Nanobody Substitutions on the Surface of ATPase P from Spiroplasma

The surface covered here is a ridge and its neighbouring edge: one face of a helix, with a strand beside it and the loops that lead into and out of that strand. The helix face offers small and oily side chains broken up by an acidic one, while the strand edge offers exposed backbone as well as side chains. The target is ATPase P from Spiroplasma, possibly a single domain of the full protein; P-type ATPases are membrane pumps driven by ATP. The binder is a nanobody, a single antibody domain that makes contact through three loops, CDR1, CDR2 and CDR3.

Every structure and every binding effect described below is a computed prediction, not a measurement.

Target sequence: MTVVKIHVPELTCSSCAMAIEKKLTKIPEIKFQIGIVTRTVKITYDETVLNKETIFQQIKKAGYDFDEVETKQL
Starting nanobody sequence: QVQLVESGGGLVQPGRSLRLSCAASGYDFSTSQMAWYRQAPGKQRELVASIAQFGVTLYADSVKGRFTISRDNGKNTVYLQMNSLKPEDTAVYYCNVYNSDYWGQGTQVTVSS

Backbone model:
Amino acid sequence: MTVVKIHVPELTCSSCAMAIEKKLTKIPEIKFQIGIVTRTVKITYDETVLNKETIFQQIKKAGYDFDEVETKQL
Amino acid sequence: QVQLVESGGGLVQPGRSLRLSCAASGYDFSTSQMAWYRQAPGKQRELVASIAQFGVTLYADSVKGRFTISRDNGKNTVYLQMNSLKPEDTAVYYCNVYNSDYWGQGTQVTVSS
């Protein structure tokens, strides 16, 4: 299991969070938490079955750029 | 000490409605994804509906248009409104923190004439 944390500069409101959430809920078997105050998305996934780039493409499809801040293997 | 306590199950006639509640405690409910599962006798437990942190929902095809999942973060509670109930909906309904081992004990829903 891997936790990746991204910073999303334009994540400023609940509708922004919901747009990202709509894309992420379509990916099976991930967990995510969205922090509007910190403008962060924290994603937990199994790196043996899913790669980080698949997750990142869904966030880009929601219309948001982001920077990877931290990646941590559990 | 995560606790999930389901309520609202019962015996009802086809076409009627029930509302299930799941009271949650012992974790940060407001940032969690929550789900309702059900298990009929002799069948595997199946996802009925889920609701994410900011309210995005998913539904099993068999319940779309009839069931509505909702949450109240002020009460740490997730609901399942079940309308137009069918005999096929007969099952034990479980509340779950999505993609976790945290489960409620379940509440029985029985739909029969």

Residues are numbered sequentially along each chain as shown, not by an antibody numbering scheme. In the starting model, CDR2 does most of the work. The backbone of Q53, F54, G55 and V56 hydrogen-bonds to the target's E21, and the F54 side chain rests among the target's A17, E21, I34 and I36. CDR1 and CDR3 reach the strand around the target's K31 and F32. Each round below makes one substitution in the best design so far.

1. What does Q53R do in the middle of CDR2, where a neutral side chain becomes a longer, positively charged one? It is predicted to be strongly damaging, and the starting design is kept. Q53 hydrogen-bonds through its own backbone to the target's E21, and through its side chain to the backbone of the target's I34. With R53 the model no longer places the residue reliably, so neither bond can be counted on. A likely reason is that the larger, charged side chain does not fit where glutamine did.

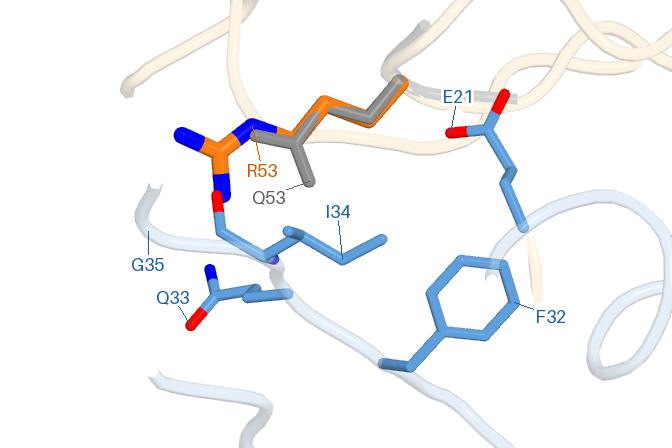
Q53R, with the variant laid onto the earlier design's pose, near the target's E21, F32, Q33, I34 and G35; the old side chain is gray, the new one orange and the target's residues blue. In every panel, a dashed line is a polar contact in that particular model; the discussion ignores those that don't recur across predictions.

2. Next door in CDR2, what follows from A52V, which adds a little oily bulk? Predicted affinity decreases sharply, so A52 stays. This alanine sits directly against the target's E21. The position of V52 is not predicted with confidence, so its new contacts cannot be read. One inference is that there is little spare room beside E21, even for a modest increase in size.

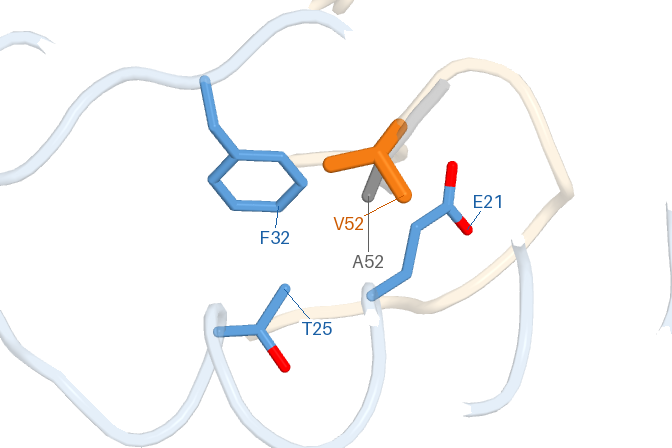
A52V, shown with the target's E21, T25 and F32.

3. In CDR3, how does the design respond to N99H, which trades an amide for an aromatic ring that can also hydrogen-bond? It is predicted to be tolerated, with no real change, and N99 is retained. N99 lies against the target's K31 and bonds to it through its own backbone. H99 gives up both contacts, and its side chain hydrogen-bonds to the backbone of the target's I30 instead. Probably one modest set of contacts has replaced another.

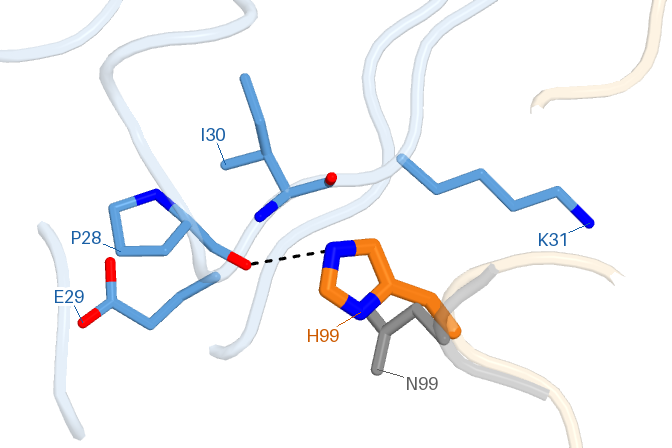
N99H, shown with the target's P28, E29, I30 and K31.

4. Back at position 52, what does A52N do by bringing in a polar side chain? This too is predicted to be severely damaging, and the best design so far is unchanged. Alanine's contact with the target's E21 is not reliably replaced, because the model is unsure where N52 goes. Valine is oily and asparagine is polar, yet both fail in the predictions; what they share is being larger than alanine, which makes size the simpler explanation.

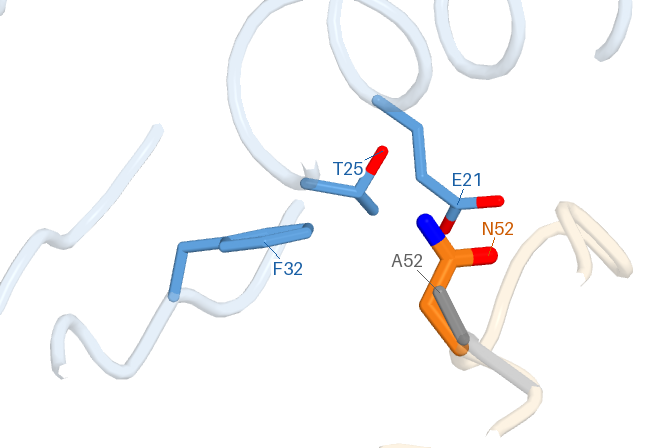
A52N, with the variant laid onto the earlier design's pose, near the target's E21, T25 and F32.

5. At the tip of CDR2, what does F54Y change by adding a hydroxyl group to the ring? Predicted affinity stays about level, and F54 is kept. The ring remains against the target's A17, E21, I34 and I36, and the backbone bond to E21 survives. Y54 also touches the target's S14, and its side chain hydrogen-bonds to the backbone of I34. These extra contacts bring no predicted gain, perhaps because burying a polar hydroxyl carries a cost that offsets them.

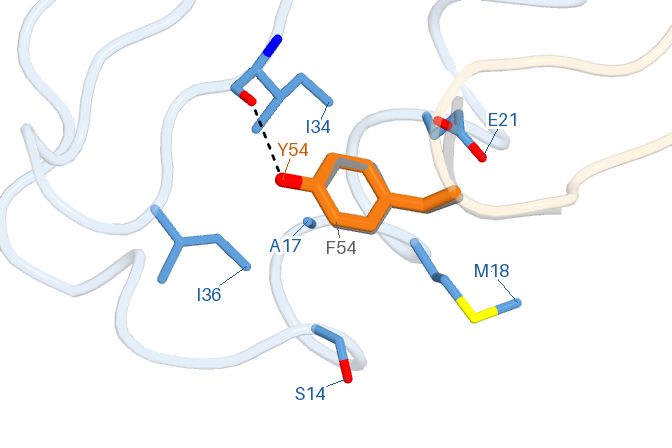
F54Y, shown with the target's S14, A17, M18, E21, I34 and I36.

6. What if position 52 takes a long, positively charged side chain, as in A52R, close to the acidic E21 of the target? Predicted affinity decreases, though less steeply than with valine or asparagine, and A52 remains. The model again gives no dependable placement for the new residue. Opposite charges might be expected to attract here, but any such benefit appears too small to make up for the added bulk.

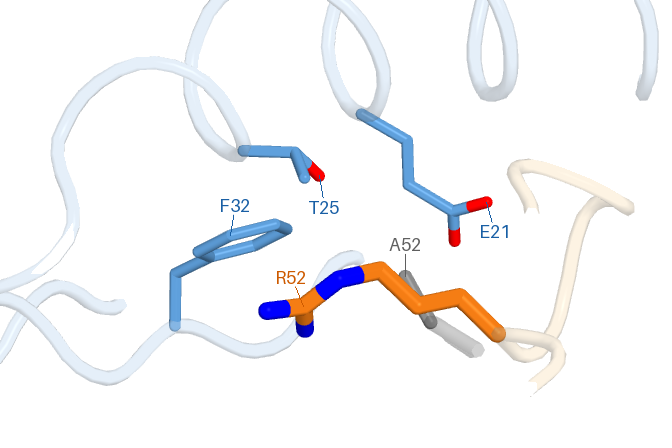
A52R, shown with the target's E21, T25 and F32.

7. In CDR3, what happens with Y98Q, where an aromatic side chain gives way to a smaller polar one? The swap is predicted to be neutral, and Y98 is carried on. Y98 only grazes the target's E29, I30 and K31, and Q98 has no more than a light touch on K31. A side chain that leans so little on the target probably has little binding to lose.

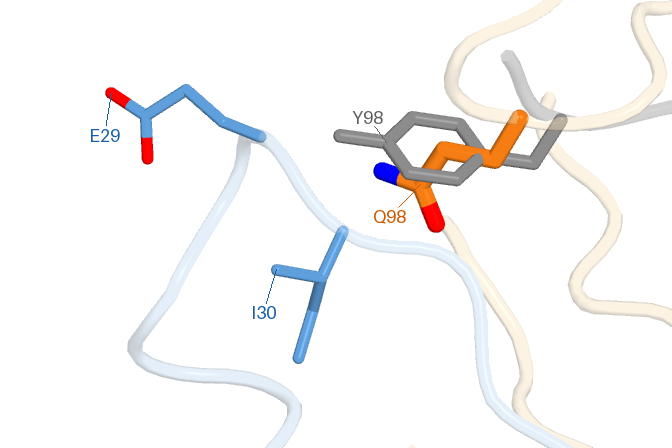
Y98Q, shown with the target's E29 and I30.

8. In CDR1, what does T31I do when it exchanges a small polar side chain for an oily one? Predicted affinity holds steady, and T31 stays in place. T31 makes only slight contact with the target's F32 and Q33, whereas I31 settles more firmly against Q33. That firmer contact is not matched by a predicted gain, possibly because an oily side chain gets little from a polar partner.

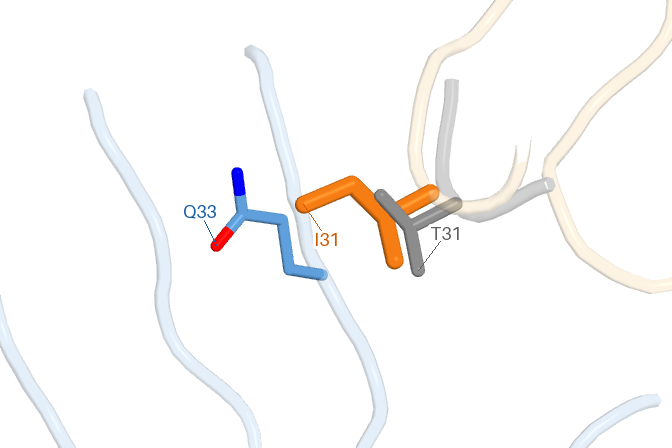
T31I, shown with the target's Q33.

9. Position 99 comes up again: what does N99Y do, with a large aromatic side chain that ends in a hydroxyl? It is predicted to be advantageous, so Y99 enters the best design so far. N99 reached only the target's K31. Y99 lies against M1, E29, I30 and K31 of the target, and its side chain hydrogen-bonds to the backbone of E29. The likely reason is that the broad ring covers more of the surface while the hydroxyl supplies a polar contact.

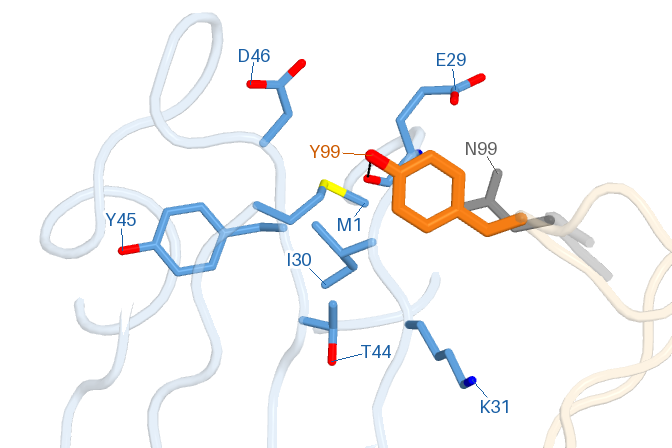
N99Y, shown with the target's M1, E29, I30, K31, T44, Y45 and D46.

10. With Y99 now in place, what does its neighbour do in Y98M, an aromatic for a flexible oily side chain? Predicted affinity is essentially unchanged, and Y98 is kept. Y98 brushes the target's P28, E29 and I30; M98 has no lasting contact. Elsewhere, the binder's L58 now rests against the target's T25, while Y99 loses its contact with M1 and its bond to the backbone of E29. Those losses might suggest a weaker design, and the contacts do not fully explain why none is predicted.

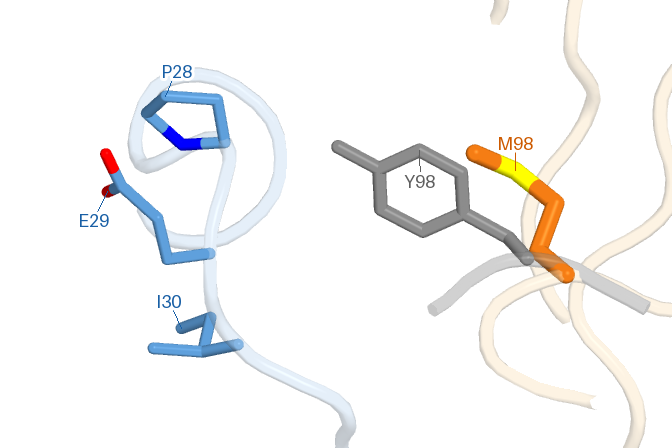
Y98M, shown with the target's P28, E29 and I30.

11. What does Y99W do, replacing one aromatic side chain with a bulkier one? It is predicted to be damaging, so Y99 stays. W99 still meets the target's M1 and E29, but contact with I30 and K31 is gone, as is the side-chain bond to the backbone of E29. Aromatic surface alone therefore seems insufficient; tryptophan is larger and lacks tyrosine's hydroxyl.

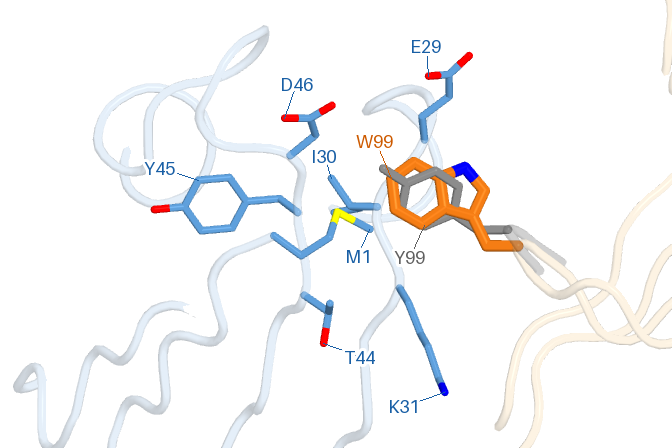
Y99W, shown with the target's M1, E29, I30, K31, T44, Y45 and D46.

12. At the far end of CDR2, what comes of L58I, which only moves the branch point of an oily side chain? The predictions show no meaningful difference, and L58 is retained. L58 has a passing contact with the target's T25, and I58 sits more closely against it. The two side chains are alike in size and oiliness, so a similar result is unsurprising.

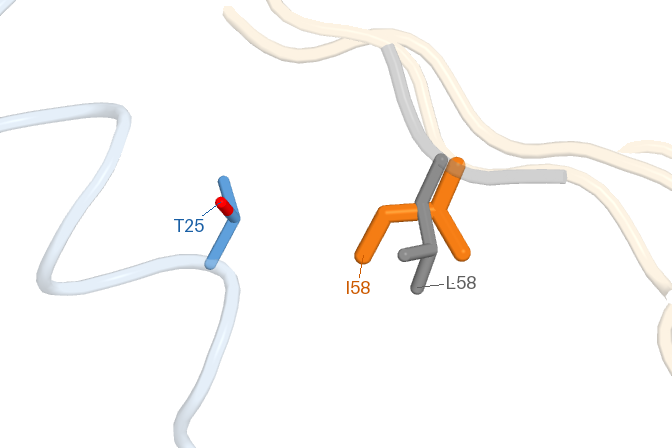
L58I, shown with the target's T25.

13. In CDR1, what does Q33R do by putting a long, positively charged side chain in place of a neutral one? Predicted affinity increases, and R33 joins Y99 in the best design so far. The binder's Q33 lay against the target's F32 and hydrogen-bonded through its side chain to that residue's backbone. R33 turns to the target's T25 instead, touching it and bonding through its side chain to the T25 backbone. Arginine's greater length and its several hydrogen-bonding groups plausibly make this contact possible.

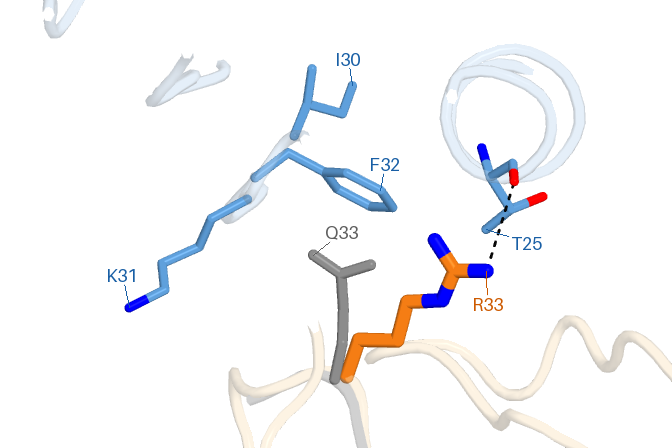
Q33R, shown with the target's T25, I30, K31 and F32.

14. What does Y99H do, keeping an aromatic ring at position 99 but making it smaller? Predicted affinity falls steeply, and Y99 remains. H99 still touches the target's E29, I30 and K31, and its side chain hydrogen-bonds to both the backbone and the side chain of E29. What disappears is the contact with M1. The smaller ring may cover too little surface, but with so many contacts kept, the size of the drop is not fully explained.

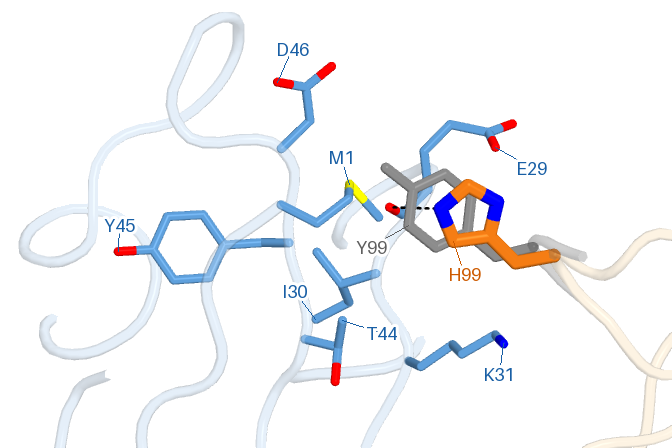
Y99H, shown with the target's M1, E29, I30, K31, T44, Y45 and D46.

15. What does A52P do, introducing a rigid ring into CDR2? It is predicted to be highly damaging, and A52 is kept. Alanine's place against the target's E21 is once more lost to an uncertain one. Proline is larger than alanine, like every other replacement tried here, and its stiffness may add to the problem.

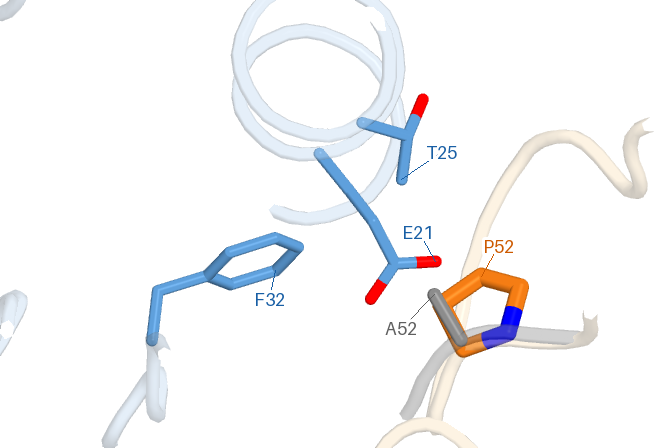
A52P, with the variant laid onto the earlier design's pose, near the target's E21, T25 and F32.

16. What does Y99I do, swapping the aromatic side chain for a compact oily one? Predicted affinity decreases, so Y99 is held. I99 keeps contact with the target's E29, I30 and K31 and gains a bond from its own backbone to K31. It loses M1 and the side-chain bond to the backbone of E29. Isoleucine has neither a ring nor a polar group, which probably accounts for the loss.

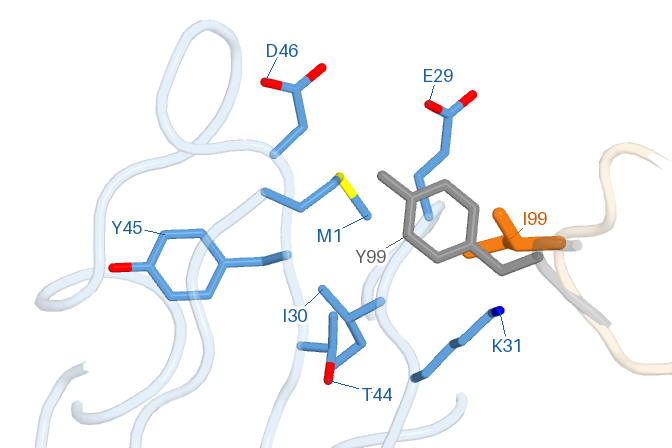
Y99I, shown with the target's M1, E29, I30, K31, T44, Y45 and D46.

17. What does R33K do, preserving the positive charge in CDR1 but changing the group that carries it? It is predicted to be severely damaging, and R33 stays. R33 rests against the target's T25 and bonds to its backbone, while K33 only skims T25 and forms no such bond. Positive charge is evidently not enough in the model; lysine has fewer hydrogen-bonding groups to offer.

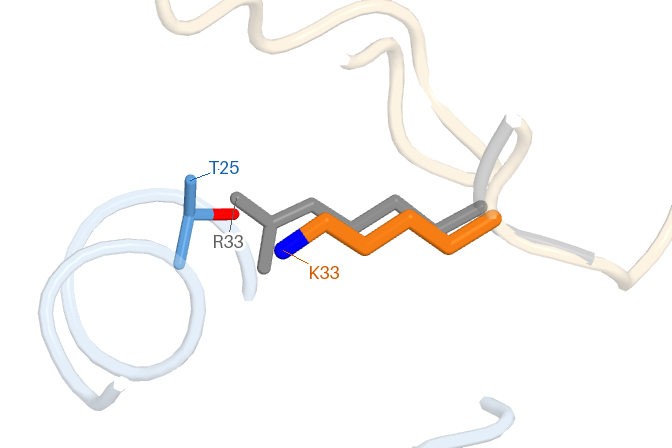
R33K, shown with the target's T25.

The overall best design carries Q33R and N99Y, and its predicted affinity is far higher than that of the starting nanobody.

Final nanobody sequence: QVQLVESGGGLVQPGRSLRLSCAASGYDFSTSRMAWYRQAPGKQRELVASIAQFGVTLYADSVKGRFTISRDNGKNTVYLQMNSLKPEDTAVYYCNVYYSDYWGQGTQVTVSS

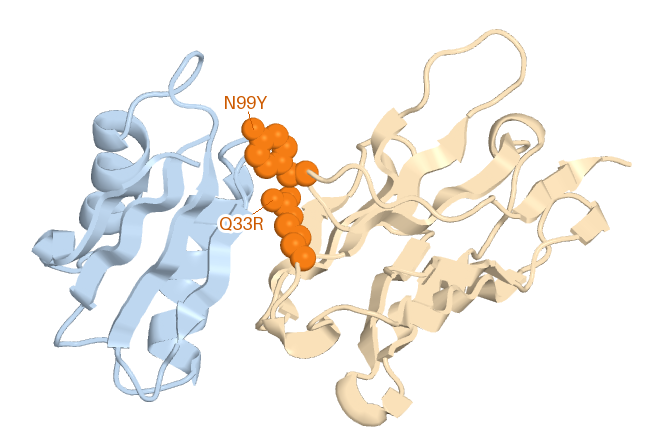
The whole final complex, with the target pale blue, the binder pale orange and the side chains that differ from the start shown as orange spheres.

What does this target want from a binder? The predictions favor a CDR2 that lies close to the helix, with the backbone of residues 53 to 56 bonded to the target's E21. Position 52 calls for a small side chain: alanine outperforms valine, asparagine, arginine and proline, so added bulk is best avoided there. Position 53 favors glutamine over arginine, the only alternative tried. Position 54 needs an aromatic ring among A17, E21, I34 and I36 of the target, and phenylalanine and tyrosine serve about equally well; no non-aromatic residue was tried.

At position 99, the predictions favor tyrosine, which combines a broad ring with a hydroxyl that reaches the backbone of the target's E29. Histidine, tryptophan and isoleucine each keep part of that contact, and all are predicted to bind less well. At position 33, arginine is preferred for its bond to the backbone of the target's T25. Lysine is a poor stand-in despite its matching charge, although both were judged only with Y99 already present.

Positions 31, 58 and 98 accept the changes tried with little predicted effect, so they look like places for adjustment rather than anchors. An added contact does not guarantee a predicted gain, as F54Y, T31I and L58I all show.